Mutational analysis of a minibinder against a Geodermatophilaceae PilT domain protein

The surface covered by the binder lay mainly on helices of the target, a PilT domain protein from Geodermatophilaceae, and extended onto neighbouring loops. It combined aromatic and aliphatic side chains with several charged groups. The binder was a 68-residue, three-helix design that faced this surface with its second and third helices. All structures and binding outcomes described here were computed, with no affinity measurements behind them.

Target sequence: MRVLLDTHALVWAATTPERLGSGADVLADADVRLVSAVSIWELAIKQHLGKLSVGSDVRVWTRRVTSELVLDHLPVTADHAAAVEHLPDVHRDPFDRLLVAQAVAEGAVLLTADDRLTAYGDVVRLVG

Starting binder: MSRSEARRENRERERELRERANEDPKYSRVFDDQQELFEELVAEATSDDKVAAIKRLFDDIYEWLLDN

Co-folded model of the target and the binder:
Amino acid sequence: MRVLLDTHALVWAATTPERLGSGADVLADADVRLVSAVSIWELAIKQHLGKLSVGSDVRVWTRRVTSELVLDHLPVTADHAAAVEHLPDVHRDPFDRLLVAQAVAEGAVLLTADDRLTAYGDVVRLVG
Amino acid sequence: MSRSEARRENRERERELRERANEDPKYSRVFDDQQELFEELVAEATSDDKVAAIKRLFDDIYEWLLDN
Repeated sequence: MRVLLDTHALVWAATTPERLGSGADVLADADVRLVSAVSIWELAIKQHLGKLSVGSDVRVWTRRVTSELVLDHLPVTADHAAAVEHLPDVHRDPFDRLLVAQAVAEGAVLLTADDRLTAYGDVVRLVG
Repeated sequence: MSRSEARRENRERERELRERANEDPKYSRVFDDQQELFEELVAEATSDDKVAAIKRLFDDIYEWLLDN
């Protein structure tokens, strides 16, 4: 199974994996574990604005976490971005919508702590 | 929408958003970084329909960041 971590699930996996609950087993058993450039972009913006902190420079943090958790980078493509408008209007967070669009395009399951995203269907799995 | 139209409208939108952020230097870097990604995706897009979709996505991102 291919999995894609949403931004908060990524931070939990890196810092407090017990918060994932059964999602930790899903992550450990996955064939491919993806981290999206969208999540890194969101982290960089929000840390720069003072809305969250990963405790270090986001690029350094990402390199370490990617190595430790054996994650594959998923870049954002024009096709990923263009697919967002085809998603149902179930919520408004464009970072989350782009992650869902990427999960669909890549044949991955999006792991998220946000129960609102379960409205997108089986492409989303709630963790935590 | 053509690439040149999308780039022009995105720059105009960015100027409006910088004004709403009261020219806050903290937001200046955020807008610059978003502009760079926008340009990369628009250059990659293979059709005018995809360019328009990318433009609409970035409009939503800009508004989201100012409101949240």

Each step introduced several mutations into the template, meaning the best design up to that point. Mutations always refer to the binder, and residues of the target are identified as such.

(1) L37→I/T46→S altered a helix 2 leucine that rested on target W41 and a loop threonine with no stable contact. In this variant, predicted recognition of the target was improved over the starting design, and it became the template. I37 still met W41, while binder V30, I61 and W64 gained packing on target H48, F95 and K46, respectively, and some packing by binder W64 and L65 was lost. The branched isoleucine may have adjusted the seating of the helices, although its effect could not be separated from that of S46.

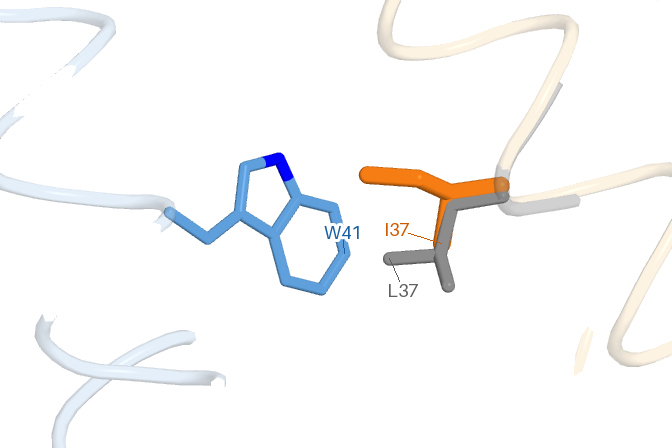
L37→I beside target W41, with the old side chain in gray, the new one in orange and target residues in blue. Only one of the repeated predictions is pictured each time, with dashes for its possible hydrogen bonds; the description keeps to bonds found in a majority of the models.

(2) Y27→I/I37→V/L65→Y changed residues that touched target L49, W41 and I45, respectively. With these mutations, predicted binding weakened greatly, and the template was kept. The variant could not be placed reliably on the target, so no contacts were available to show which of the three hydrophobic sites was responsible.

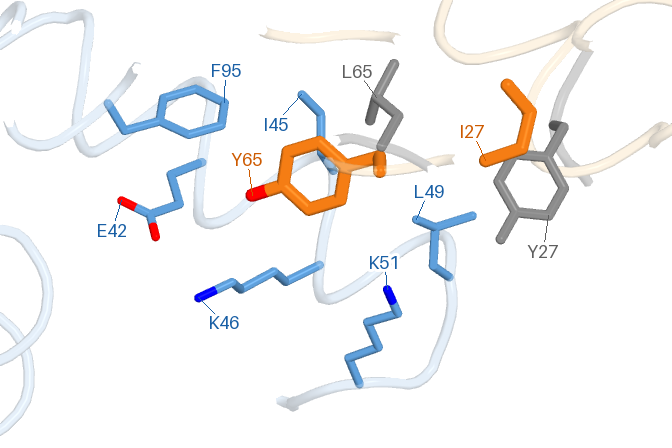
L65→Y and Y27→I, with target I45, K46, L49 and F95 among the residues drawn.

(3) K26→Y/I37→V/N68→E replaced a lysine that contacted target H48 and L49, the isoleucine on target W41, and an asparagine whose backbone hydrogen-bonded to target K51. For this binder, the combination was predicted to hinder binding severely, and it was discarded. The backbone hydrogen bonds survived, but binder R29 and V30 lost packing on H48 and L49, and binder Q34 lost a hydrogen bond to W41. Valine, also present in step 2, may have been too small to seat helix 2 well, but it was never tested alone.

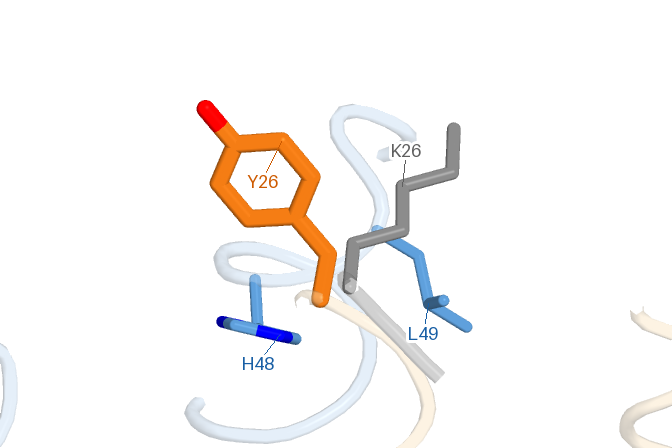
K26→Y beside target H48 and L49.

(4) K26→L/D33→F changed the same lysine, near target H48 and L49, and an aspartate without a lasting contact. Predicted recognition was about equal to that of the template, which was retained. L26 kept the backbone hydrogen bond to H48, an interaction that needs no particular side chain, and F33 reached target W41 and I45. The added hydrophobic contact brought no net gain, perhaps because binder W64 lost its hydrogen bond to target D93.

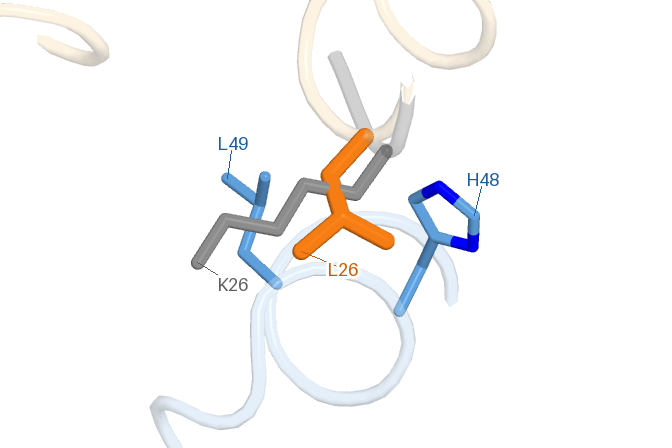
K26→L beside target H48 and L49.

(5) L41→Y/K50→Y replaced a leucine against target T77 and a lysine that formed a salt bridge with target D79 and lay over A82. With the two tyrosines, modelled binding weakened sharply, and neither was kept. No dependable arrangement of the complex emerged. Crowding near T77 and removal of the charge facing D79 were both plausible causes.

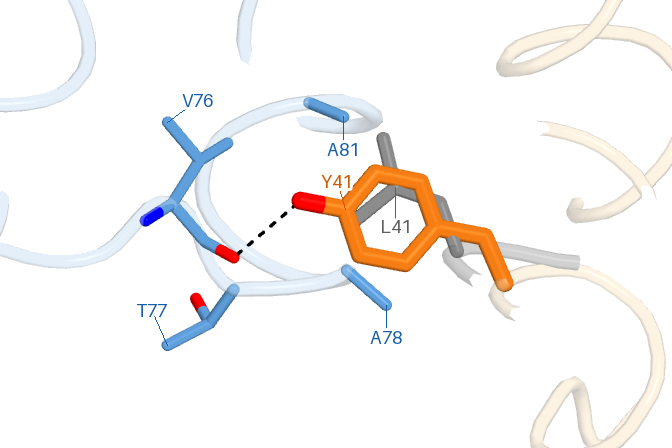
L41→Y with target V76, T77, A78 and A81.

(6) R56→K/L57→K altered an arginine paired with target E85 and a leucine lying on target A81 and V84. The pair was predicted to hinder binding strongly and was not adopted. The position of the binder became uncertain. Since R56→K preserved the positive charge, the likelier cause was the lysine at 57, whose charge would be costly to bury against a nonpolar patch.

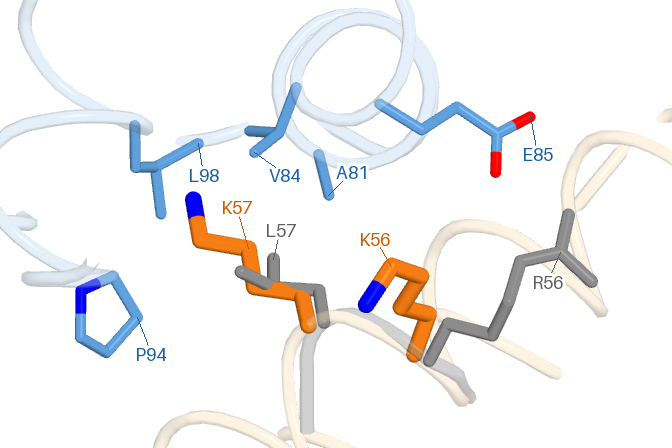
L57→K and R56→K laid onto the template's pose, with target A81, V84, E85, P94 and L98.

(7) A53→M/W64→A changed an alanine against target A82 and E85, and a tryptophan that spanned target E42, I45, K46, P94 and F95 while hydrogen-bonding to D93. In this variant, computed recognition was far poorer than in the template, which stood. M53 kept the partners of the alanine, whereas A64 reached only P94. Removal of the broad indole ring probably accounted for much of the decline, although bulk at 53 may have contributed.

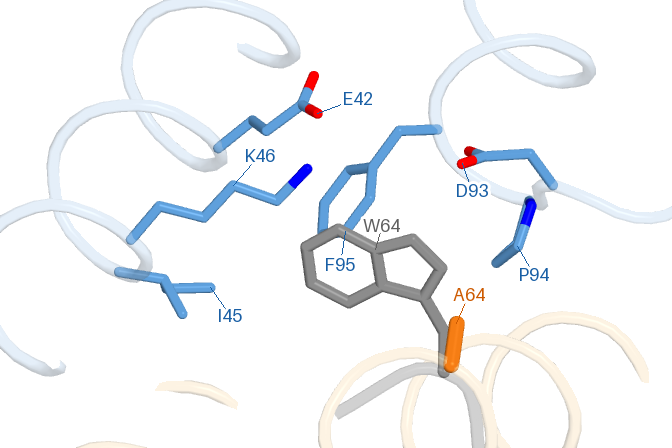
W64→A with target E42, I45, K46, D93, P94 and F95.

(8) R29→Y/A45→M replaced an arginine lying against target H48 and a loop alanine that only grazed target A78. With these mutations, predicted binding weakened markedly, and both were dropped. The model gave no trustworthy placement of the binder, leaving the loss unexplained.

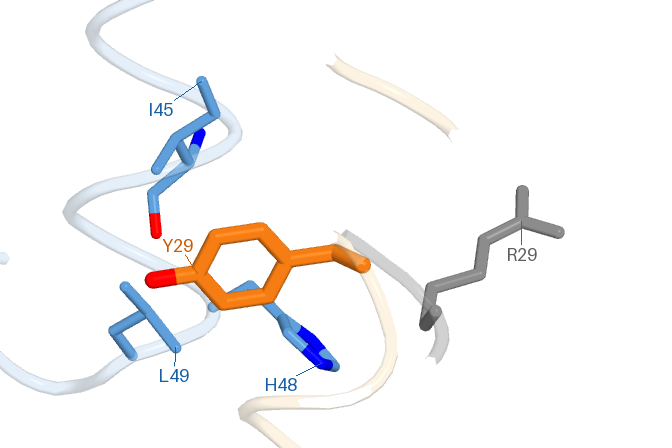
R29→Y laid onto the template's pose, with target I45, H48 and L49.

(9) I37→F/E44→Q altered the isoleucine on target W41 and a glutamate that touched target T77 and A78 and hydrogen-bonded to the A78 backbone. The pair hindered predicted binding, though less than the preceding losses, and was set aside. F37 additionally reached target V76, while Q44 kept the hydrogen bond but no longer packed against A78. A neutral amide may have been a weaker partner for the backbone than a carboxylate, or the phenyl ring may have fitted less well.

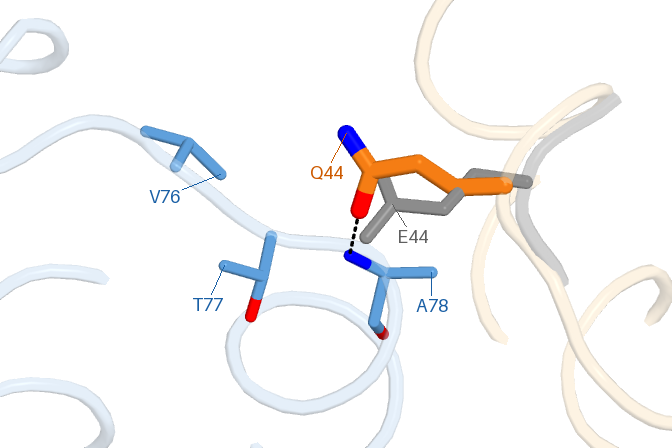
E44→Q with target V76, T77 and A78.

(10) R29→W/F58→L changed the arginine on target H48 and a helix 3 phenylalanine on target W41. Modelled recognition was much poorer than in the template, so the variant was rejected. W29 extended to target I45 and L58 still touched W41, but binder V30 lost H48 and binder Q34 lost W41. The large indole may have displaced its helix 2 neighbours, and leucine may have supported W41 less fully.

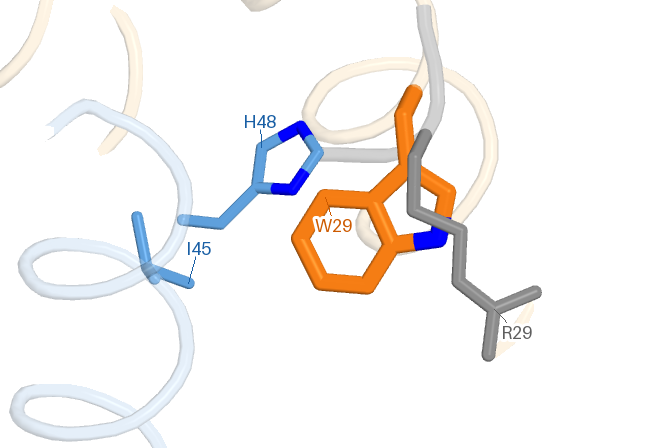
R29→W beside target I45 and H48.

(11) I37→K/K50→S/R56→I replaced the isoleucine on target W41 and the basic residues paired with target D79 and E85. With this set, computed binding weakened greatly, and the template was unchanged. Both salt bridges disappeared, leaving S50 and I56 in marginal contact, while K37 remained against W41. Lost charge complementarity was a likely cause, possibly compounded by placing a charge at a hydrophobic position.

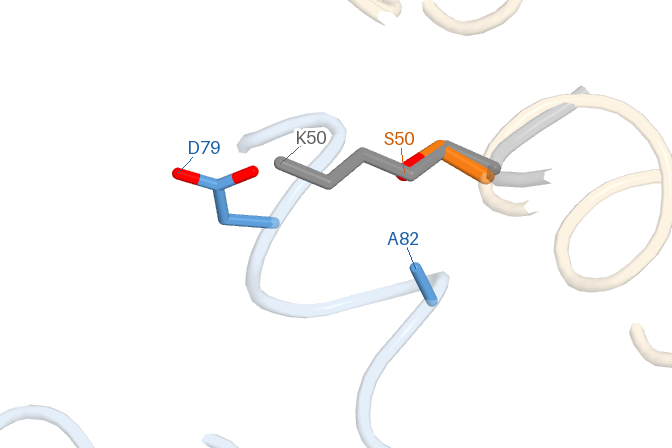
K50→S beside target D79 and A82.

(12) R18→K/E39→D/I61→M altered two residues without stable contacts and an isoleucine that touched target W41, P94 and F95. For this binder, the mutations were predicted to help binding, and all three entered the template. M61 kept P94 and F95 but left W41, as did binder Q34, while binder W64 regained packing on target R92 and D93. Flexible methionine may have let helix 3 settle against this region, although the accompanying mutations could also have contributed.

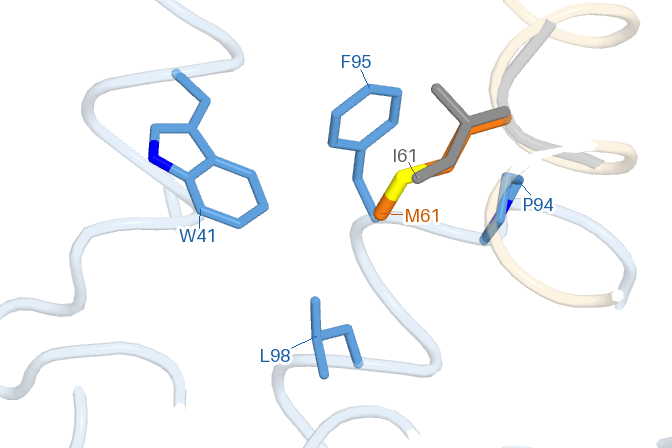
I61→M with target W41, P94, F95 and L98.

(13) K26→R/M61→A changed the lysine on target H48 and the methionine on target P94 and F95. In this variant, predicted recognition was far poorer than in the new template, which was kept. R26 added a hydrogen bond to the backbone of target L49, but A61 no longer reached F95, and binder L57 and D60 lost target L98 and P94, respectively. Alanine probably left a hydrophobic space unfilled beneath helix 3.

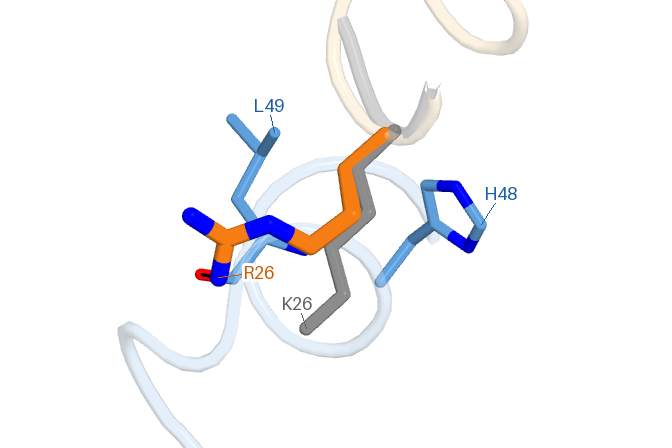
K26→R beside target H48 and L49.

(14) R29→K/L65→F replaced the arginine on target H48 and a leucine on target I45 and F95. With this pair, modelled binding weakened substantially, and it was not carried forward. K29 still met H48, and F65 added contacts with target K46, L49 and K51, although binder W64 lost target R92. These contacts did not explain so large a decline, and a more extensive interface was evidently no guarantee of a better prediction.

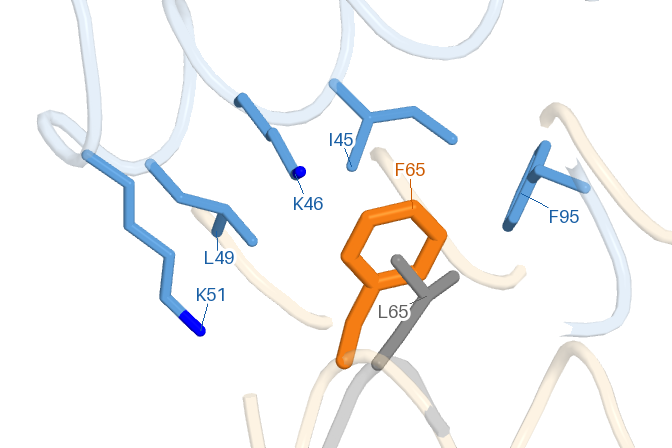
L65→F with target I45, K46, L49, K51 and F95.

(15) R3→K/Q35→S altered residues in helices 1 and 2, neither in steady contact with the target. The pair helped predicted binding and was incorporated into the template. The new side chains also made no lasting contact, and the unchanged interface offered no explanation for the gain.

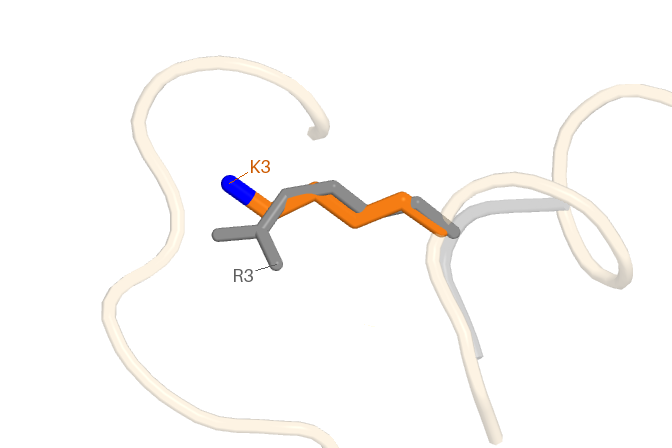
R3→K, with no target residue near enough to be drawn.

(16) Y27→M/L57→K replaced the tyrosine on target L49 and the leucine on target A81, V84 and L98. Computed recognition was far poorer than in the template, and the variant was discarded. As in step 6, a design carrying K57 had no well-defined binding position. The recurrence supported the need for a nonpolar residue there, although neither step isolated the mutation.

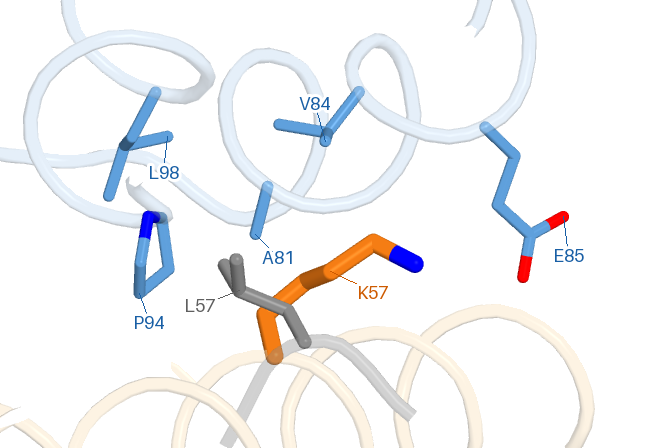
L57→K with target A81, V84, E85, P94 and L98.

(17) K26→R/R29→P/E44→D changed two residues on target H48 and the glutamate bonded to the backbone of target A78. With these mutations, predicted binding weakened severely, and none was retained. R26 again bonded to the target L49 backbone, but P29 and D44 scarcely reached their partners. Aspartate was apparently too short to make the A78 hydrogen bond, and proline, which lacks an amide hydrogen, may have disturbed helix 2.

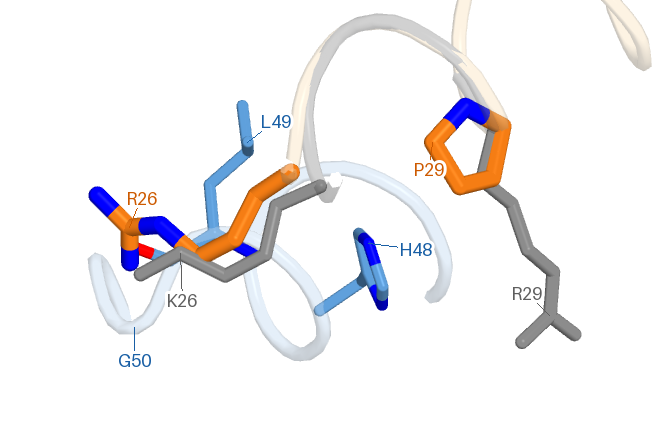
K26→R and R29→P with target H48, L49 and G50.

(18) R29→D/E44→K/A53→L altered the arginine on target H48, the glutamate at target A78, and the alanine against target A82 and E85. The set was predicted to hinder binding greatly, and the template stood. D29 formed a hydrogen bond to H48 while binder K26 lost its own, and L53 kept the contacts of the alanine. K44 lost the bond to A78, as expected of a side chain unable to accept one from a backbone amide. This probably contributed, although reversed charge at 29 and bulk at 53 could not be excluded.

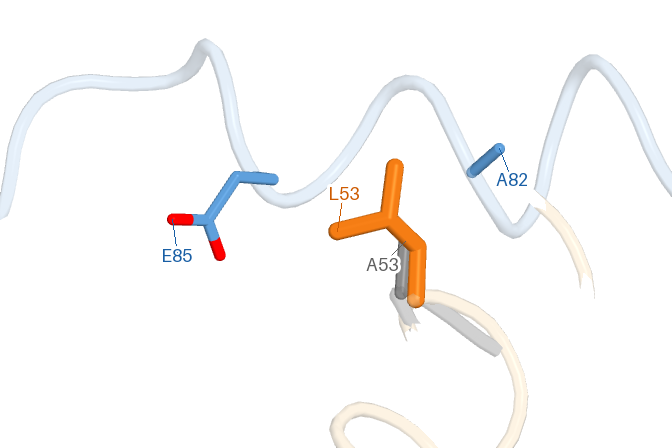
A53→L beside target A82 and E85.

(19) E14→V/Q34→L replaced a helix 1 glutamate without stable contact and a glutamine resting on target I45. In this variant, predicted recognition was improved over the template, and both mutations were adopted. L34 remained on I45. The glutamine had lost its hydrogen bond to target W41 at step 12, so leucine plausibly suited what had become a nonpolar contact, though V14 may also have played a part.

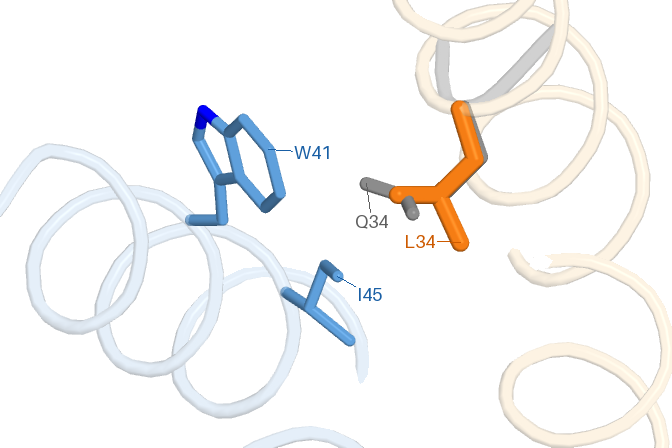
Q34→L beside target W41 and I45.

The design from step 19 was the best overall and was predicted to bind far better than the starting binder. It carried R3→K/E14→V/R18→K/Q34→L/Q35→S/L37→I/E39→D/T46→S/I61→M, accumulated in steps 1, 12, 15 and 19.

Final binder: MSKSEARRENRERVRELKERANEDPKYSRVFDDLSEIFDELVAEASSDDKVAAIKRLFDDMYEWLLDN

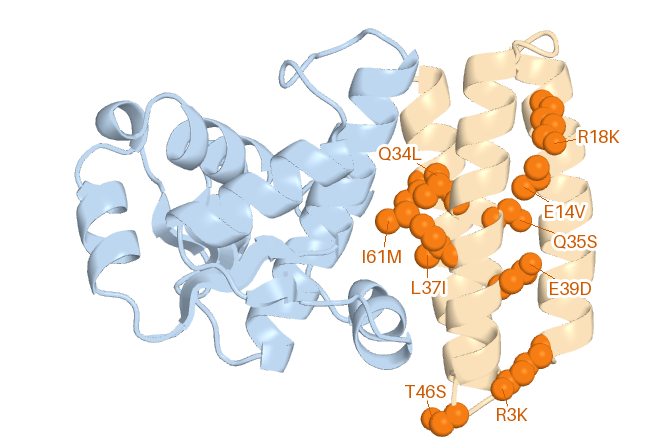
The final complex, with the target in pale blue, the binder in pale orange and side chains that differ from the start as orange spheres.

Taken together, the predictions favored a hydrophobic centre with polar contacts at its edges, although the role of each position was inferred from combined mutations. On helix 2, binder Y27, V30, L34 and I37 covered target L49, I45 and W41, and binder L41 lay on target V76 and T77. On helix 3, the preferred side chains were leucine at 57 for target A81, V84 and L98, methionine at 61 for target P94 and F95, tryptophan at 64 across target R92 to F95, and leucine at 65 for target I45 and F95. At the edges, the models favored basic residues at 50 and 56 opposite target D79 and E85, a glutamate at 44 long enough to reach the target A78 backbone, and arginine at 29 against target H48.

Predicted binding suffered in every variant that replaced binder R29 or E44, placed lysine at 37 or 57, cut 61 or 64 back to alanine, removed the salt bridges, or enlarged 41, 53 or 65. The predicted gains came with modest aliphatic substitutions at the interface and with mutations outside it, leaving the charged contacts and the tryptophan in place.